# Substitutions in a minibinder against an HTH cro/C1-type domain-containing protein

The target was an HTH cro/C1-type domain-containing protein.

Target sequence: MNFTLLDDTDVSQAYAAYLRELRKQAKLSRAALAERSCVPAATIKKFELTGQISFRQLLLLWQTLDSLERLYQLTQPSKERVTMPSSIDEVLKDEF

Starting binder: SEFARKLKELEEKFDRKLDELDEEYDREVDKVALELIKNGSAESWEKTERKLAKLDEKYDEKEEKIIAQYRKEKAEIIEEYLKNQ

Structure prediction before any mutation:
């Protein structure tokens, strides 16, 4: 059995793939995402191809396509996590 | 409702189109990578970078066209619904 550790390239490429999928699901071009996020379209293209992006620009893309709540909660002890839902849809998902 | 069903079908249709485009792009990138492995020179690296840049332009344009068509078809479904209210 071979064990491999994830490295920064693996994680970066996984985040690029995740946000690209969210962009496609939202039916946004790179230009439209750039306008909404204030991240240049060339930067988005480089990120989607290579996983390379500054942390600040990653956060700008993330808040446009998803909620920063998930990223914020990664820095919090589980006992202190905010439990308030961001929308009624999230409440219904949790109960069903 | 018929409106909700049409929207759901539209979303699924264009999800498939975008997924298929991504798969095609990945295959084309793989072909370029195999050519580089075969040659492995500094001139091959520059040629490969130019090929990848052209692939990016080509597939960006295809993606933009798919998204433009999606928006057009979505607007038509919404317009039809509003006309029938």
């Amino acid at each position: 059995m071979n064990f491999t550790l994830l490295d920064d390239t693996d994680v970066s490429q996984a985040y690029a793939a995740y946000l690209r999928e969210l962009r496609k699901q939202a039916k946004l071009s790179r230009a439209a995402l750039a306008e909404r996020s204030c991240v240049p379209a060339a930067t988005i293209k480089k990120f989607e191809l290579t996983g390379q992006i500054s942390f600040r620009q990653l956060l700008l893309l993330w808040q446009t396509l998803d909620s920063l709540e998930r990223l914020y909660q990664l820095t919090q002890p589980s006992k202190e996590r905010v439990t308030m839902p961001s929308s009624i849809d999230e409440v219904l998902k949790d109960e069903f | 409702s018929e409106f909700a069903r049409k929207l759901k079908e539209l979303e699924e249709k264009f999800d498939r189109k975008l997924d298929e485009l991504d798969e095609e792009y990945d295959r084309e990138v793989d072909k370029v990578a195999l050519e580089l492995i075969k040659n492995g020179s500094a001139e091959s690296w520059e040629k490969t970078e130019r090929k990848l840049a052209k692939l990016d332009e080509k597939y960006d344009e295809k993606e933009e066209k798919i998204i433009a068509q999606y928006r057009k078809e979505k607007a038509e479904i919404i317009e039809e619904y509003l006309k029938n209210q």

All structures and binding changes here came from a computational model of the interface, and none was measured.

## I67→A

With I67→A, the binder's predicted association with the target deteriorated relative to the starting design, our first reference. Alanine removed most of a hydrophobic side chain from the binder's second helix. Neither version could be placed confidently on the target, so no contact could be blamed.

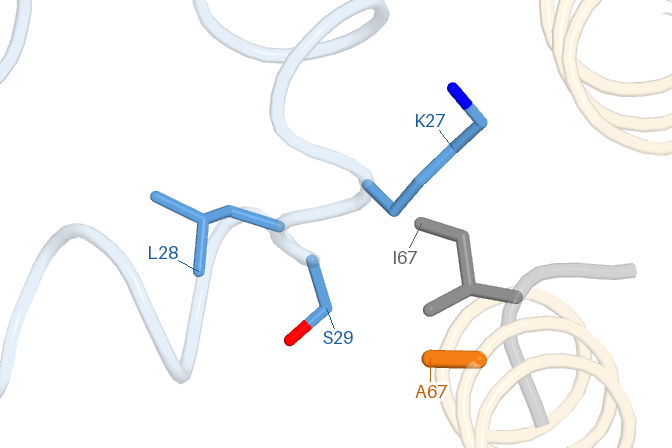
I67→A near target K27, L28 and S29, with the old side chain in gray, the new one in orange and target residues in blue. The close-ups each come from a single predicted structure, whose polar contacts are dashed; the description keeps to bonds found in a majority of the models.

## D15→N

In this binder, D15→N reduced predicted binding. Asparagine kept roughly the shape of this first-helix aspartate but dropped its negative charge. The binding mode remained uncertain, leaving the cause open.

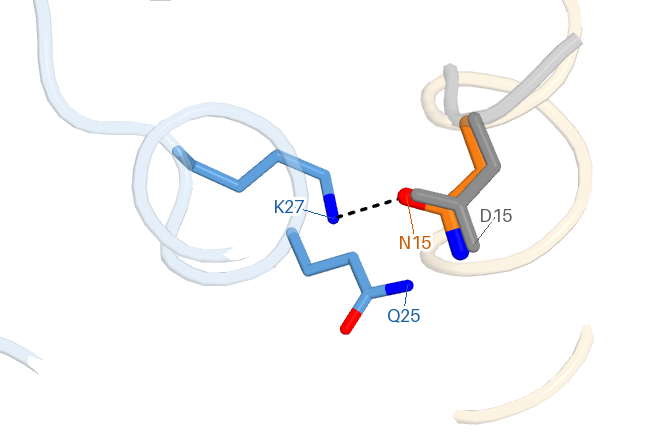
D15→N with target Q25 and K27.

## E63→K

Next came E63→K, which gave a looser predicted binder than the reference. The substitution reversed a charge on the second helix, but there was no reliable arrangement of the complex from which to read its effect.

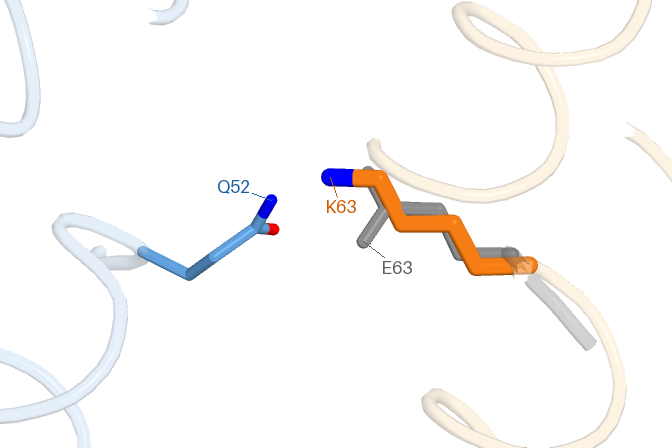
E63→K near target Q52, with the old binder overlaid on the new pose.

## Y25→W and Y70→L

Our model estimated that Y25→W and Y70→L together diminished binding. One enlarged an aromatic ring on the first helix, and the other removed a ring from the second. Their effects could not be separated, and the pose was still unresolved.

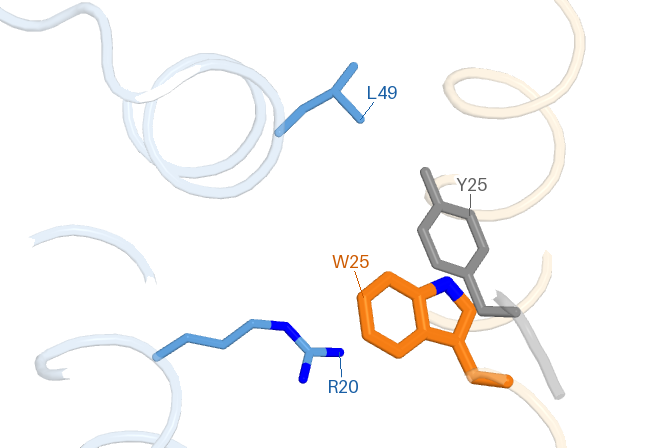
Y25→W with target R20 and L49.

## D22→A

The binder with D22→A was predicted to underperform the reference. Alanine favors helices, but it cost the first helix a carboxylate. With no trustworthy pose to explain the loss, the starting design remained the reference.

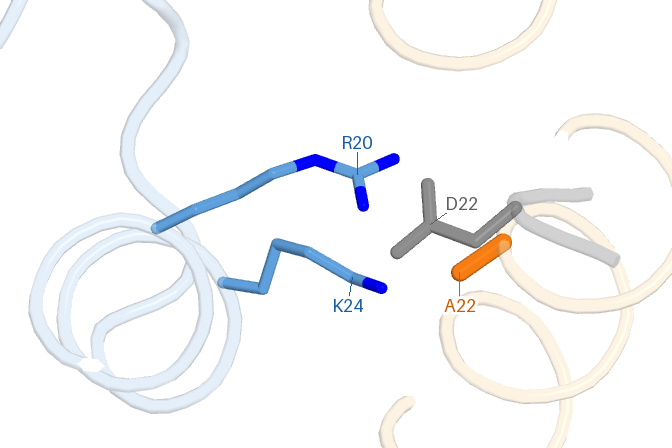
D22→A with target R20 and K24.

## R71→H

In the R71→H variant, the modelled interaction with the target was greatly strengthened. A well-defined complex emerged, in which this second-helix histidine hydrogen-bonded to the backbone of target K27. Arginine is positively charged and histidine mostly neutral, so the substitution may also have relieved repulsion from that lysine. This design became the reference.

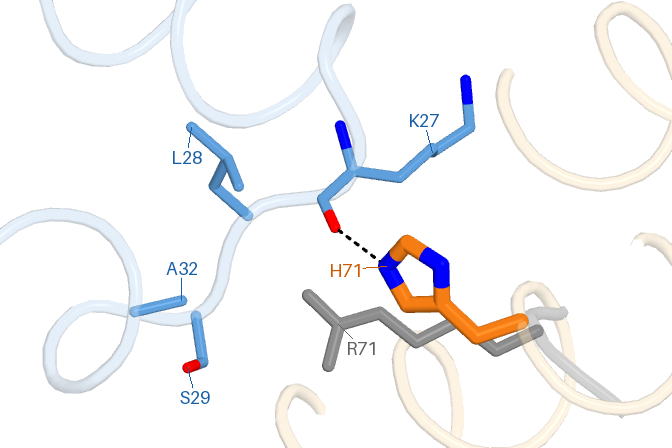
R71→H with target K27, L28, S29 and A32.

## F14→G and E63→I

With F14→G and E63→I, the predicted association deteriorated sharply. In the reference, binder F14 only grazed target K27, while binder E63 formed salt bridges with target R20 and R23. After the substitutions, the model lost its clear pose. Glycine can destabilize a helix and isoleucine cannot pair with arginine, so either could have been responsible.

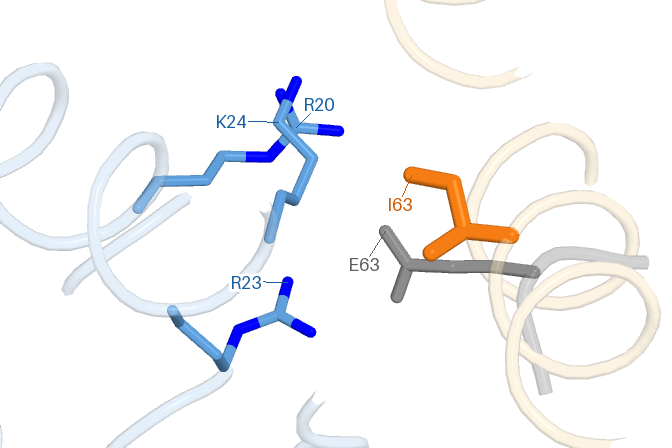
E63→I with target R20, R23 and K24.

## E57→D

The substitution E57→D boosted predicted binding. On the second helix, the glutamate had made no lasting contact, whereas the shorter aspartate formed a salt bridge with target K45. Nearby, binder D56 gained a salt bridge with target R30, and binder D60 settled against that same arginine. The charge was unchanged, so the benefit probably came from how it was positioned. The new reference carried R71→H and E57→D.

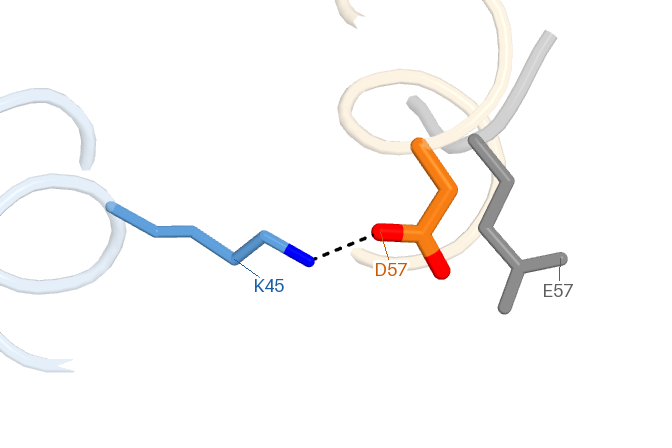
E57→D with target K45.

## I67→F

The design with I67→F was a much looser predicted binder than the reference. Isoleucine had rested against target K27, and phenylalanine spread across target K24, K27, L28 and S29. Binder E63 picked up contacts with target K24, but binder L18 and D19 lost theirs. The bulky ring may have pulled that lysine away from the first helix, so touching more residues did not mean fitting better.

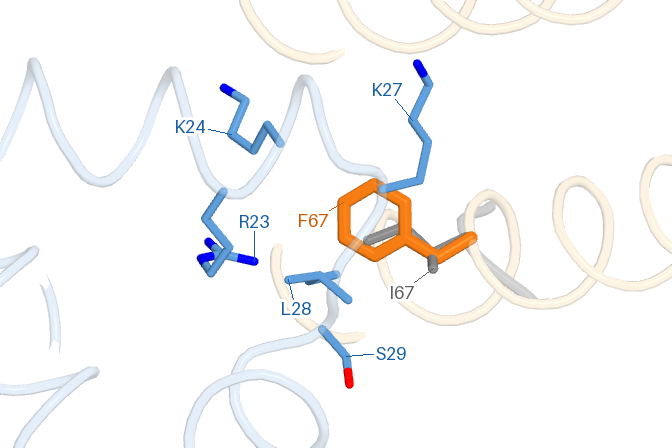
I67→F with target R23, K24, K27, L28 and S29.

## E63→D

Our model estimated that E63→D greatly diminished binding. The glutamate had paired with target R20 and R23, but with aspartate the complex could no longer be placed reliably. Charge alone was apparently not enough here, and the extra reach of glutamate probably mattered.

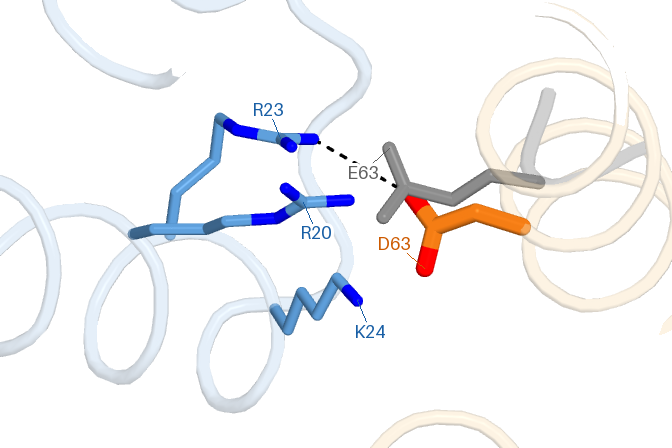
E63→D with target R20, R23 and K24.

## W45→E

The binder with W45→E roughly matched the reference in predicted binding. Neither residue at this second-helix position made a persistent contact with the target, which probably explains why such a large chemical change mattered so little. It was not carried forward.

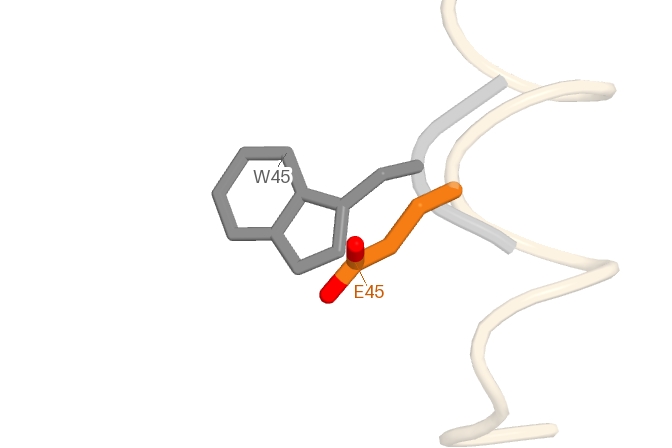
W45→E, with no target residue close enough to be drawn.

## H71→E

In the H71→E variant, the modelled interaction was essentially preserved. Histidine's hydrogen bond to the backbone of target K27 gave way to only a glancing contact with that residue. The bond therefore seemed dispensable, and the earlier gain may have owed more to removing arginine. The reference kept H71.

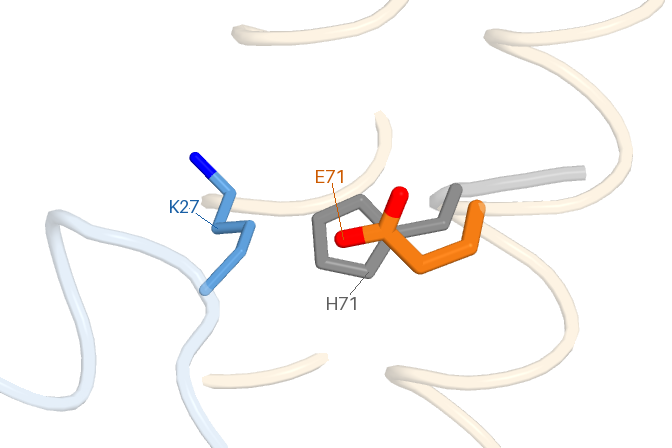
H71→E with target K27.

## D56→Q and H71→Y

With D56→Q and H71→Y, the predicted association deteriorated substantially. At binder position 56, a salt bridge with target R30 became a hydrogen bond from a neutral side chain. Tyrosine at 71 kept the backbone hydrogen bond to target K27 and also lay against that residue. New contacts elsewhere, including binder D26 with target R20 and binder Y59 with target R30, did not compensate. The lost charge was a plausible cause, but neither substitution was tested alone.

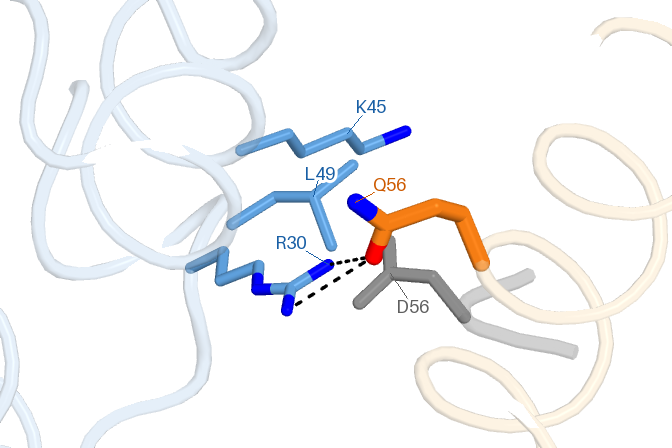
D56→Q with target R30, K45 and L49.

## E63→I

On its own, E63→I greatly reduced predicted binding. The salt bridges to target R20 and R23 went, along with any dependable pose. This substitution thus did heavy damage without F14→G, whose own effect remained unknown. Together with the lysine and aspartate results, it suggested that the site needed both negative charge and length.

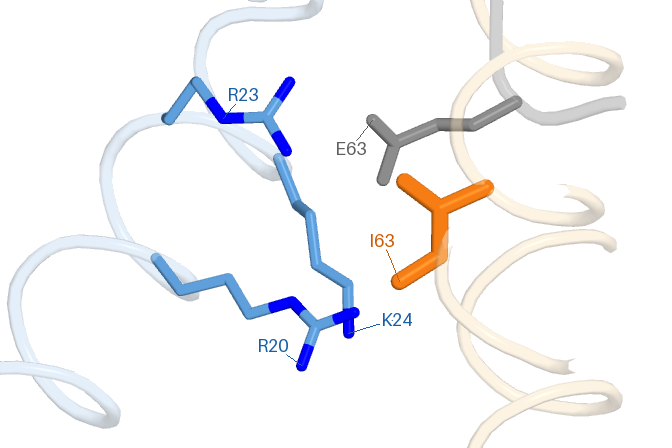
E63→I with target R20, R23 and K24.

## L18→I

The design with L18→I was a far looser predicted binder than the reference. Leucine on the first helix had nestled against target K24 and K27, but isoleucine reached only K24. Binder F14 gained contact with target K27, while binder D15 and D19 lost their salt bridges to target K27 and K24, respectively. Leucine, which branches farther from the backbone, may have held the lysines' hydrocarbon stems so that their charged tips met the aspartates.

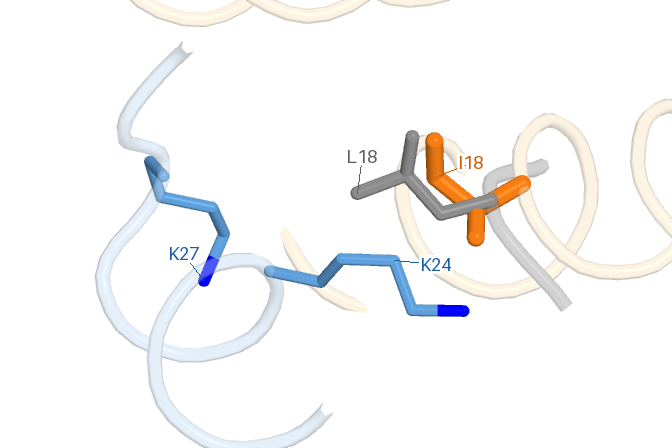
L18→I with target K24 and K27.

## I67→Q

Our model estimated that I67→Q severely diminished binding. Isoleucine had sat against target K27, and with polar glutamine the pose became uncertain. Since alanine and phenylalanine had also fared worse, this position seemed to want a hydrophobic side chain of intermediate size.

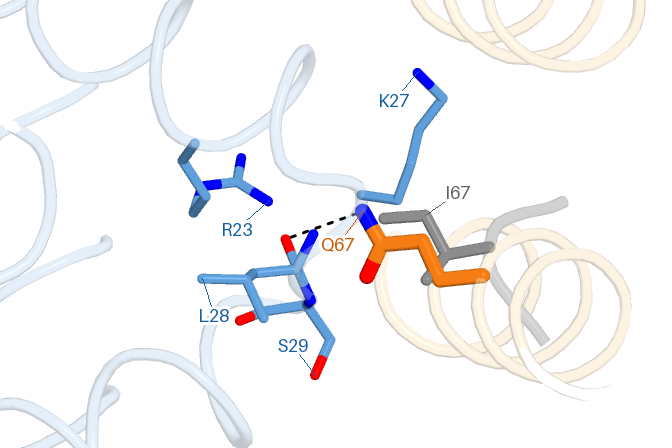
I67→Q with target R23, K27, L28 and S29.

## D60→E and K74→L

The binder with D60→E and K74→L was predicted to outbind the reference. Like the aspartate before it, the glutamate lay against target R30 and formed a salt bridge with it, but it also reached target K45. Binder D56 gained a salt bridge with that lysine too. Farther along the second helix, neither lysine nor leucine at 74 kept contact with the target. The contacts pointed toward D60→E, but removing a positive charge could also have helped, and the two were not separated. Both were kept.

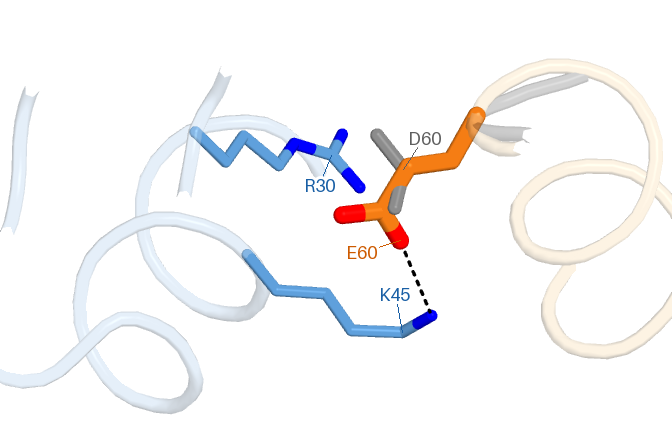
D60→E with target R30 and K45.

## The final design

The best design combined E57→D, D60→E, R71→H and K74→L. It had a confidently modelled interface and far better predicted binding than the start.

Final binder: SEFARKLKELEEKFDRKLDELDEEYDREVDKVALELIKNGSAESWEKTERKLAKLDDKYEEKEEKIIAQYHKELAEIIEEYLKNQ

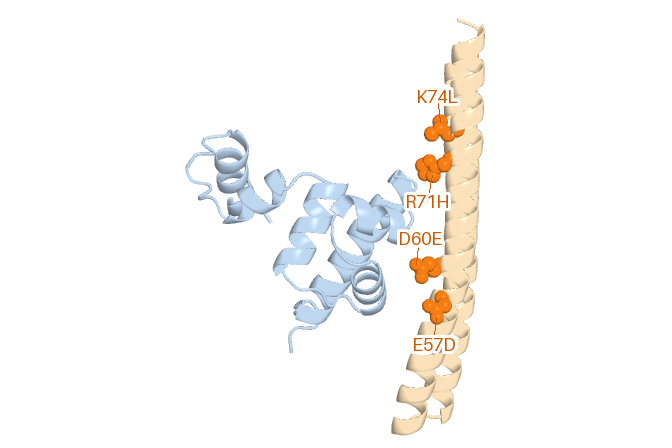
The final complex, with the target in pale blue, the binder in pale orange and side chains that differ from the start as orange spheres.

## What this target wants

The predictions favored acidic side chains facing the target's arginines and lysines. On the binder's second helix, E63 paired with target R20 and R23, D56 and E60 with target R30 and K45, and D57 with target K45. Length mattered by position: glutamate was preferred at 63 and aspartate at 57. On the first helix, binder E11 and D15 paired with target K27, and D19 with target K24. Binder D22 paired with target R20 and K24, despite sitting near the like-charged target E21.

Among these charges, the model favored closely fitting aliphatic residues: binder L18 against target K24 and K27, and binder I67 against target K27 and L28. Binder Y70 also rested on target K27. At binder position 71, histidine and glutamate did about equally well.

The predictions argued against arginine at binder position 71, isoleucine at 18, and a small, polar or aromatic replacement at 67. They also disfavored shortening, neutralizing or reversing the charged side chain at 63. More tentatively, they supported keeping the acids at binder positions 15, 22 and 56.